Designing a minibinder for the molybdopterin synthase sulfur carrier subunit

The surface that this binder covers is a patch of beta strands and neighbouring loops on the molybdopterin synthase sulfur carrier subunit from Eubacteriales. It mixes hydrophobic, polar and charged side chains and extends onto the alanine-rich tail.

Target sequence: MTVRLPASIAHLTGDNKVVECAASSIAECVQDLDARFTGLKDILCDLDGNVSDIFFIFLNGENITYLQGMQTALQDGDELNIIPAAAGG

Starting binder, a helical protein of 63 residues: PLSEFEKIIMEYPNLSREEWEKYLERDVRERYGNKLSPDDIELWVDVIELILERAEKKRKALQ

Predicted starting complex, target first:
């Protein structure tokens, strides 16, 4: 499955905006990416392991908040899009 | 919040990619005070298209 990253994170991946991940859940995908690109989990997640408020994560066009969040299951051919969220103020 | 962005997408489902790009550049500048990079704008537009495709597929399934 593929993960598409915003420019602010792409610096950690050597300017690769699309990376491949073999994981069964979003939480596993984030762990795999963090192991490959040190610091990525700390940017994407808060201290409780939830998605940071500064990002949205969409799975095939659906926000994961309407699914099972970080525990949402992933399949081959899925597209995960991590995009900067609008912050108030 | 998240739902405000999705509401805007659903109000204007017929915009072209170029129109979405211009809207996002203006709206992001107002909200962030800085421009997003062109790559971030393209990512947002690609996600908007996926959201609209999913909404259309869902609507047809309910007919």
């Amino acid at each position: 499955m593929t993960v598409r990253l915003p420019a602010s994170i792409a610096h950690l991946t050597g300017d690769n905006k699309v990376v491949e991940c073999a994981a069964s859940s979003i939480a596993e995908c984030v762990q795999d990416l963090d192991a490959r690109f040190t610091g990525l989990k700390d940017i994407l997640c808060d201290l409780d392991g939830n998605v940071s408020d500064i990002f949205f994560i969409f799975l095939n066009g659906e926000n994961i908040t309407y699914l099972q969040g970080m525990q949402t299951a992933l399949q081959d051919g899925d597209e995960l899009n991590i995009i900067p969220a609008a912050a108030g103020g | 919040p998240l739902s405000e962005f999705e509401k805007i997408i659903m109000e204007y489902p017929n915009l072209s990619r170029e129109e979405w790009e211009k809207y996002l550049e203006r709206d992001v500048r107002e909200r962030y005070g800085n421009k997003l990079s062109p790559d971030d704008i393209e990512l947002w537009v690609d996600v908007i298209e996926l959201i609209l495709e999913r909404a259309e597929k869902k609507r047809k399934a309910l007919q």

The target's strands carry F56, F58 and I83, along with R4 and N81, and its loops supply A7, K17, G61 and E62. Each step swaps one or more binder residues in the baseline, the best design so far. All structures and binding effects here are computed predictions, not measurements.

1. Binder L43 rests against target R4, P6, N81 and I83. Does L43H increase predicted binding, decrease it or leave it unchanged? It increases it, and H43 joins the baseline. The histidine keeps the R4 and I83 contacts and hydrogen bonds to N81, so it probably suits this partly polar spot better than leucine.

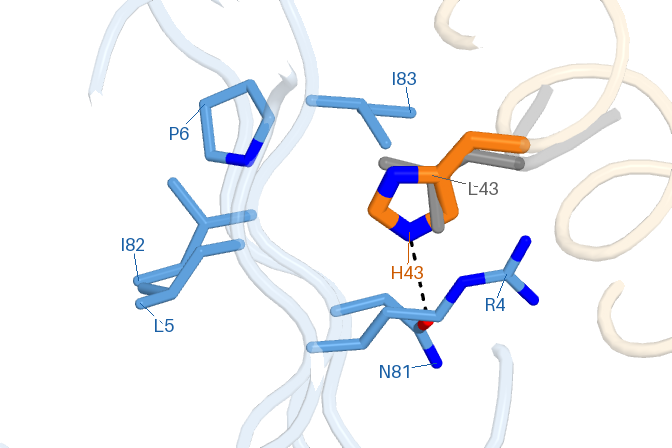
L43H near target R4, N81 and I83, with the old side chain gray, the new one orange and target residues blue. Each close-up shows one of several predicted models, with close polar atoms joined by dashes; the discussion ignores those that don't recur across predictions.

2. Binder V28 touches A87 in the target's tail. After V28Y, does modelled binding go down? No, it stays about level, and the baseline is kept. The tyrosine only grazes target A85 and A86, apparently adding little useful contact.

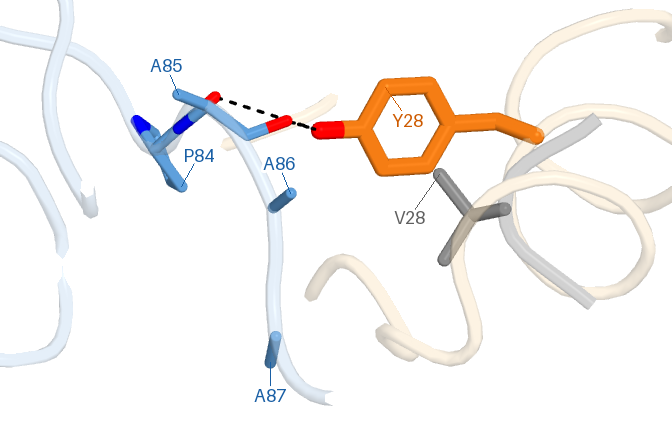
V28Y beside target P84, A85, A86 and A87.

3. Binder P1 and N34 have no lasting target contact, Y32 lies against target A86 and G89, and H43 bonds to target N81. How do P1S, Y32G, N34M and H43L together affect predicted binding? Negatively, so they are dropped. G32 leaves the tail and L43 cannot make the hydrogen bond. Undoing step 1 likely contributes, though the other swaps may too.

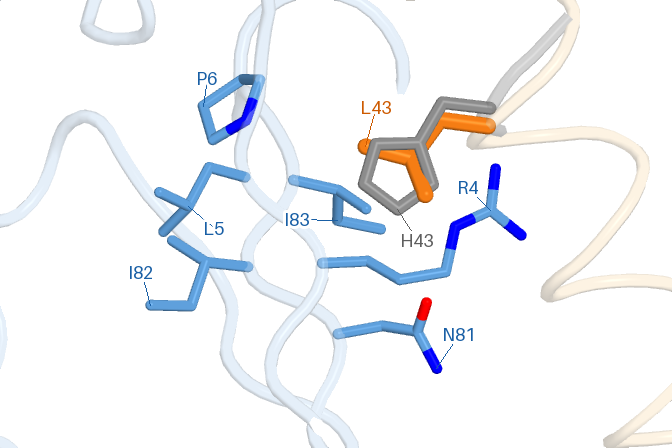
H43L among target R4, P6, N81 and I83.

4. Binder I51 sits against target F58 and G61. What affinity change is expected for I51T? A decrease, so I51 stays. Threonine hydrogen bonds to the G61 backbone but loses F58, suggesting that hydrophobic contact with the ring is worth more.

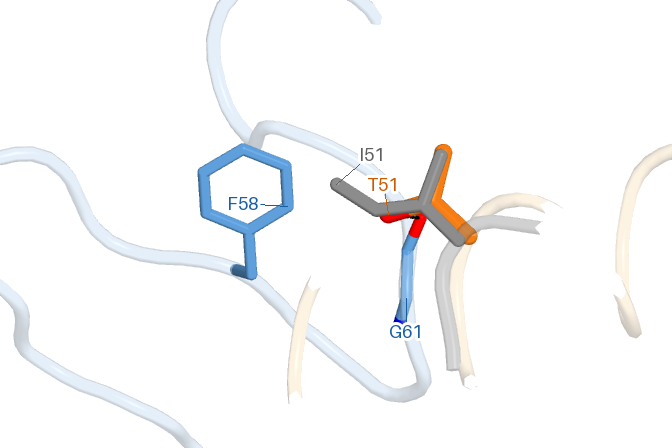
I51T beside target F58 and G61.

5. I51H replaces the same isoleucine against target F58 and G61. How does this variant bind compared with the baseline? Far more weakly, by prediction, and it is discarded. No reliable bound structure emerges. A polar ring may fit poorly where a branched hydrocarbon sits well.

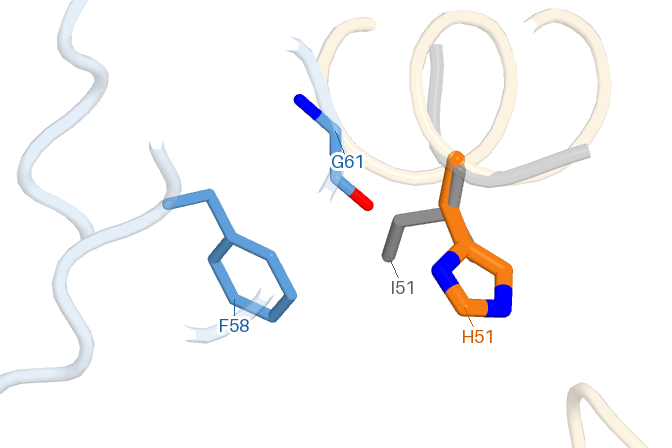
I51H with target F58 and G61.

6. Binder D40 bonds to the backbone of target A7, D46 pairs with target R4, I51 covers target F58, and P1 has no steady partner. Do P1N, D40E, D46T and I51V raise, lower or preserve computed binding? They lower it sharply, and the baseline stands. The binder's placement becomes uncertain, and no single swap can be blamed.

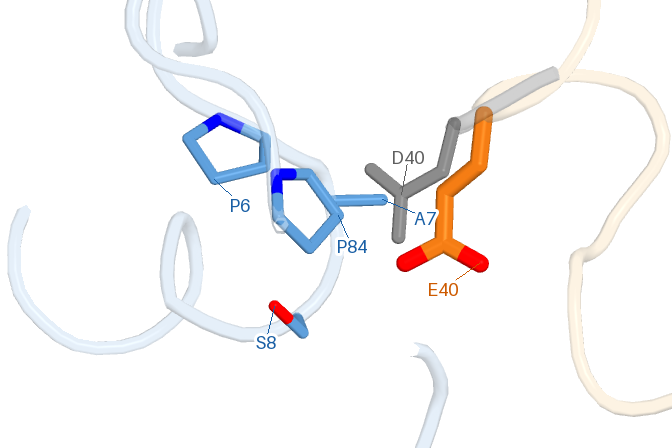
D40E near target P6, A7, S8 and P84.

7. Binder W44 contacts target F56, I83 and A87 and bonds to the P84 backbone, while binder V28 touches A87. With V28Y and W44M, does predicted binding fall? No, it rises, and both enter the baseline. M44 nestles against target I83 and P84, while binder S3 gains target F56 and binder F5 gains F56 and F58. Since V28Y alone is neutral in step 2, methionine is the likelier cause, perhaps by making room for the binder's N-terminal end.

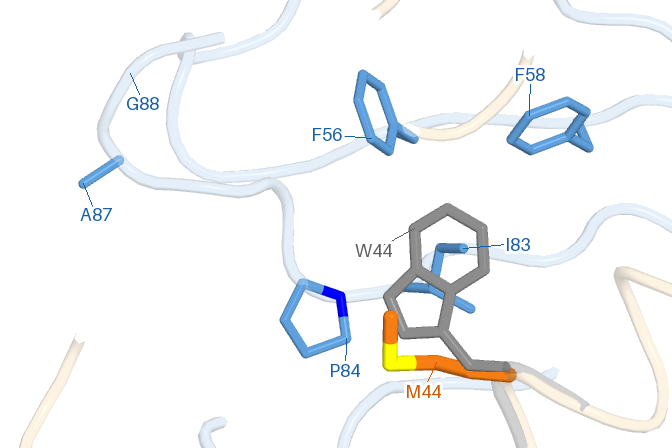
W44M among target F56, F58, I83 and P84.

8. Binder S3 now touches target F56, and M44 touches target I83 and P84. What do S3N and M44W do to modelled binding? They weaken it, and neither is kept. Tryptophan recovers its bond to P84, but binder F5 loses target F56, F58 and I83. The two aromatic side chains may compete for one patch.

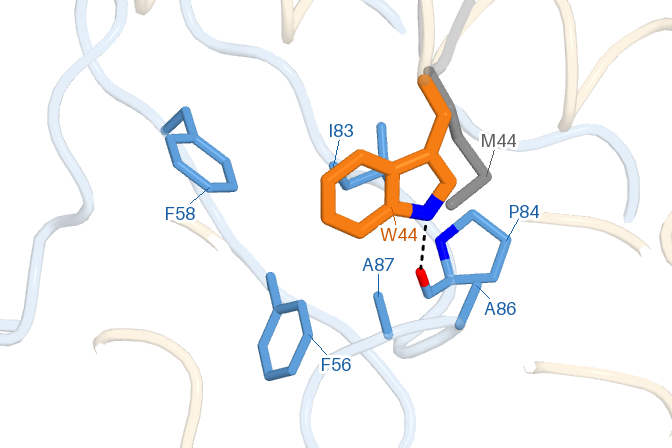
M44W among target F56, F58, I83 and P84.

9. S3N alone replaces the serine lying against target F56. What is the expected affinity change? None to speak of, so S3 remains. Asparagine keeps the F56 contact, and binder E6 gains a hydrogen bond to target Y66. This points to M44W as the source of the loss in step 8.

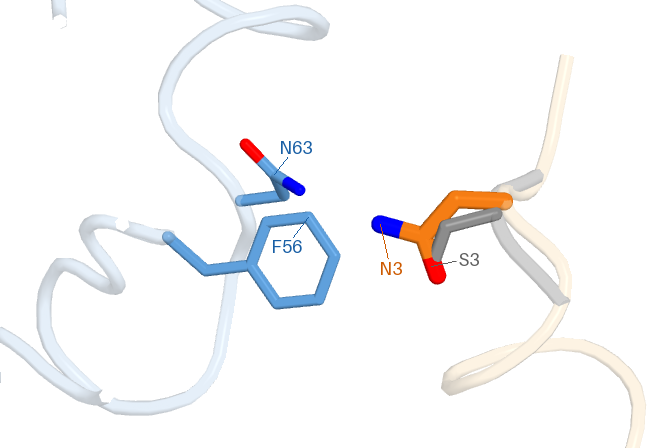
S3N near target F56 and N63.

10. Binder F5 covers target F56, F58 and I83, and V47 meets target F58, N81 and I83. How does a variant with F5Y and V47M compare with the baseline? It is predicted to bind much more weakly and is set aside. With no dependable structure, one can only infer that an added hydroxyl, a longer side chain or both crowd this patch.

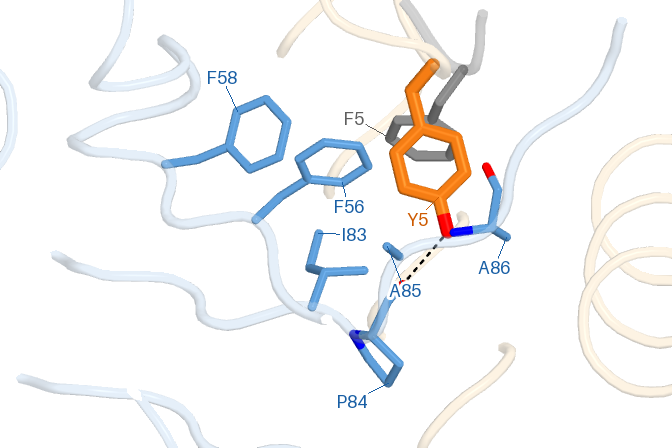
F5Y facing target F56, F58 and I83.

11. Binder V47 lies on target F58, N81 and I83, while L50 only brushes target G61, E79 and N81. Is computed binding higher, lower or unchanged with V47S and L50R? Much lower, so the baseline holds. The complex cannot be modelled with confidence. Lost hydrophobic contact at position 47 is a plausible cause, but the bulky, charged arginine could also matter.

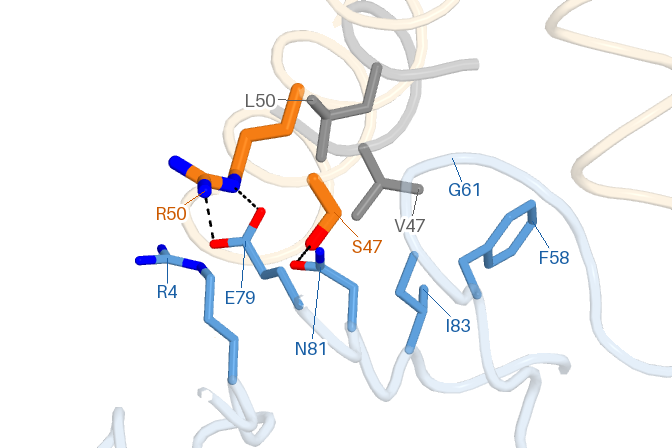
V47S and L50R near target F58, G61, E79, N81 and I83.

12. Binder D39 and R54 form salt bridges with target K17 and E62, respectively. Do D39E and R54A bring predicted binding down? No, it stays roughly level, and the baseline is unchanged. E39 keeps its bridge, while A54 loses E62 and touches target G61. The E62 bridge therefore seems dispensable.

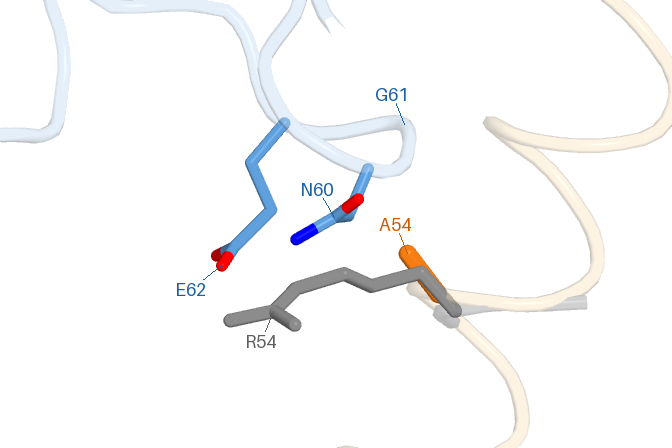
R54A beside target N60, G61 and E62.

13. Binder L2 contacts target Y66, Y28 and R31 skim the target's tail, and H43 bonds to target N81. How is modelled binding affected by L2M, Y28L, R31M and H43F? Very negatively, and all are dropped. No trustworthy structure is available to explain why. Phenylalanine cannot make histidine's hydrogen bond, but its share of the loss is unknown.

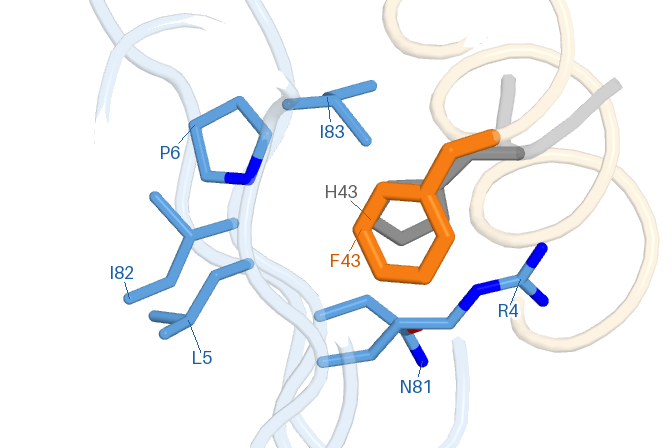
H43F with target R4, N81 and I83.

14. Binder Y32 grazes target A85 and A86, and H43 contacts target R4, N81 and I83. What affinity change is expected from Y32F and H43D? A decrease, so neither is adopted. F32 rests on A86. D43 forms salt bridges with target R4 and K17 but gives up N81 and I83, and binder D39 loses its K17 bridge. The new charge pairs may not repay those losses.

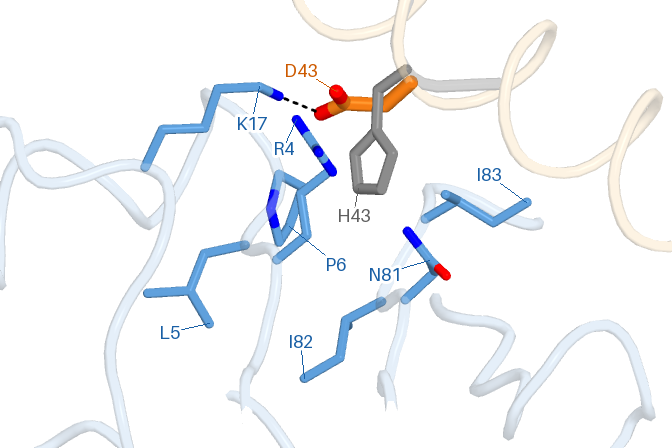
H43D near target R4, K17, N81 and I83.

15. Binder L2 touches target Y66, E6 meets target F58 and N63, I51 covers F58, and R54 pairs with target E62. How does the variant with L2M, E6M, I51N and R54K bind relative to the baseline? Far more weakly in the prediction, so it is rejected. The binder shifts, M2 leaves Y66, M6 loses N63, and K54 makes no salt bridge. N51 trades F58 for a backbone bond to target G61, echoing step 4, though any of these changes could contribute.

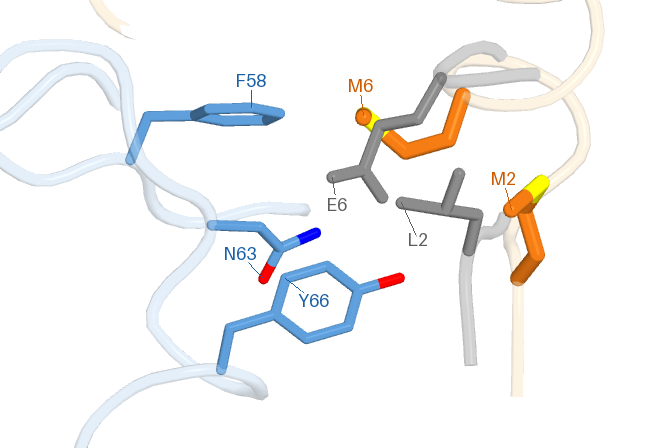
E6M and L2M near target F58, N63 and Y66.

16. Binder L15 and N34 lack steady target contacts, Y32 skims the tail, and D39 pairs with target K17. Do L15F, Y32L, N34M and D39E increase, decrease or preserve predicted binding? They increase it, and all four enter the baseline. L32 settles on target A86, M34 brushes the tail, and binder Y28 gains target P84. E39 hardly reaches K17, and F15 stays off the target. A better fit along the tail may explain the gain, but no swap is isolated.

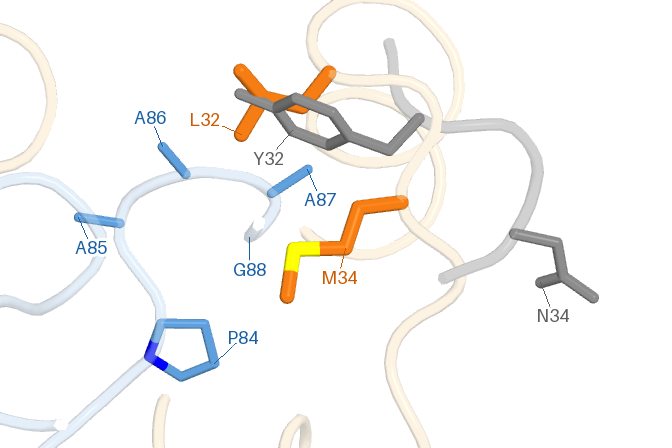
Y32L and N34M along target P84 through G88.

17. Binder S3 touches target F56, E39 grazes target K17, H43 bonds to target N81, and K60 has no steady partner. After S3N, E39D, H43Q and K60A, does computed binding drop? Yes, and the baseline stays. Q43 hydrogen bonds to target K17, N81 and the backbone of R4 and I82, so the contacts do not explain the loss.

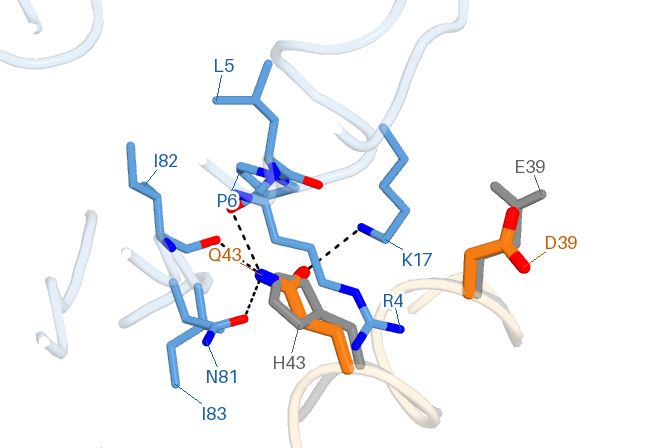
H43Q and E39D near target R4, K17, N81 and I82.

18. Binder I51 still lies against target F58 and G61. How does I51T affect predicted binding in this baseline? It weakens it greatly, and I51 is retained. Threonine again bonds to the G61 backbone and loses F58, reinforcing the inference that this position needs hydrophobic bulk.

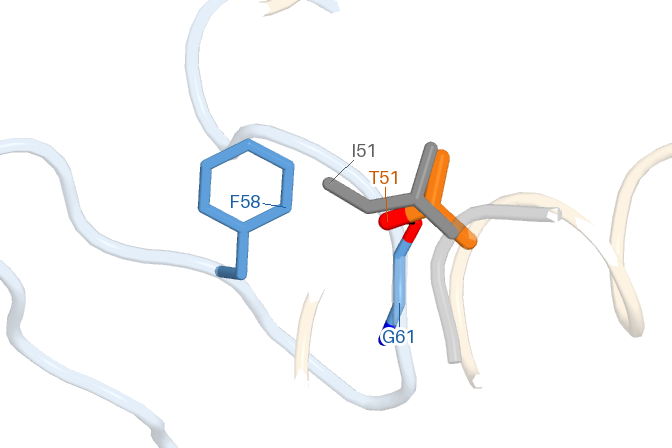
I51T next to target F58 and G61.

19. Binder E42 makes no lasting target contact, and M44 rests on target I83 and P84. What is the expected affinity change for E42D with M44W? A decrease, so both are dropped. D42 stays off the target. W44 covers target F56, F58 and I83, while binder F5 loses F58 and I83 and binder E6 loses F58. As in step 8, tryptophan appears to displace the first helix.

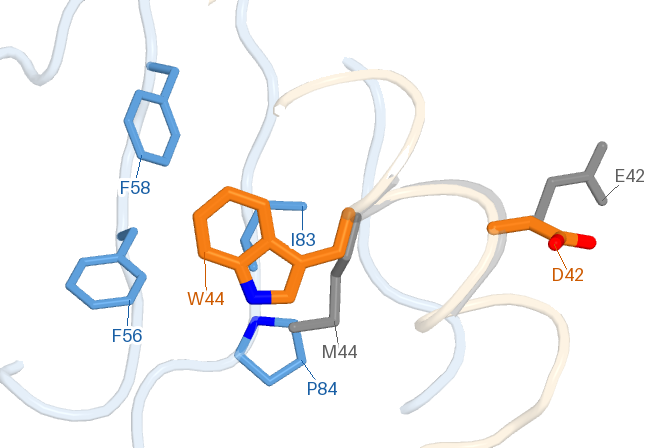
M44W and E42D with target F56, F58, I83 and P84.

The best design is the baseline from step 16, carrying L15F, V28Y, Y32L, N34M, D39E, L43H and W44M. It is predicted to bind far better than the starting binder, and its interface is modelled with confidence.

Final sequence: PLSEFEKIIMEYPNFSREEWEKYLERDYRERLGMKLSPEDIEHMVDVIELILERAEKKRKALQ

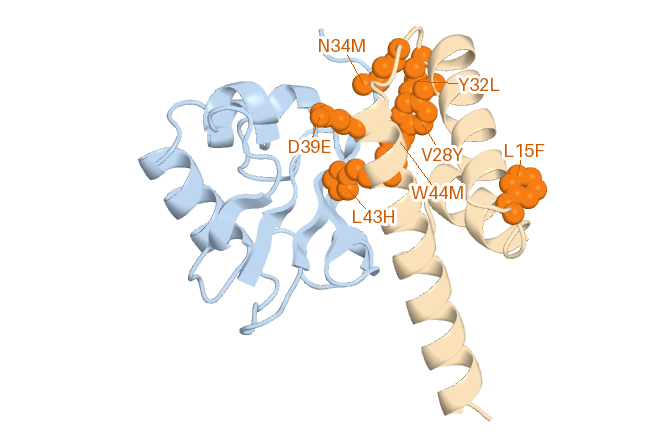
The final complex, with the target pale blue, the binder pale orange and side chains that differ from the start as orange spheres.

The predictions favor a binder that covers target F56, F58 and I83 with hydrophobic side chains, here F5, M44, V47 and I51. The clearest evidence is for isoleucine at binder position 51 and for flexible methionine over tryptophan at 44. Beside this patch, they favor histidine at 43, which touches target R4 and I83 while hydrogen bonding to N81.

Around that core, binder D40 bonds to the backbone of target A7, D46 pairs with target R4, E6 bonds to target N63, and Y28 and L32 line the tail, though none is shown to help on its own. Binder positions 3, 39 and 54 appear more tolerant. The predictions argue against polar residues at 51, tryptophan at 44, and giving up hydrophobic contact merely to add hydrogen bonds or salt bridges.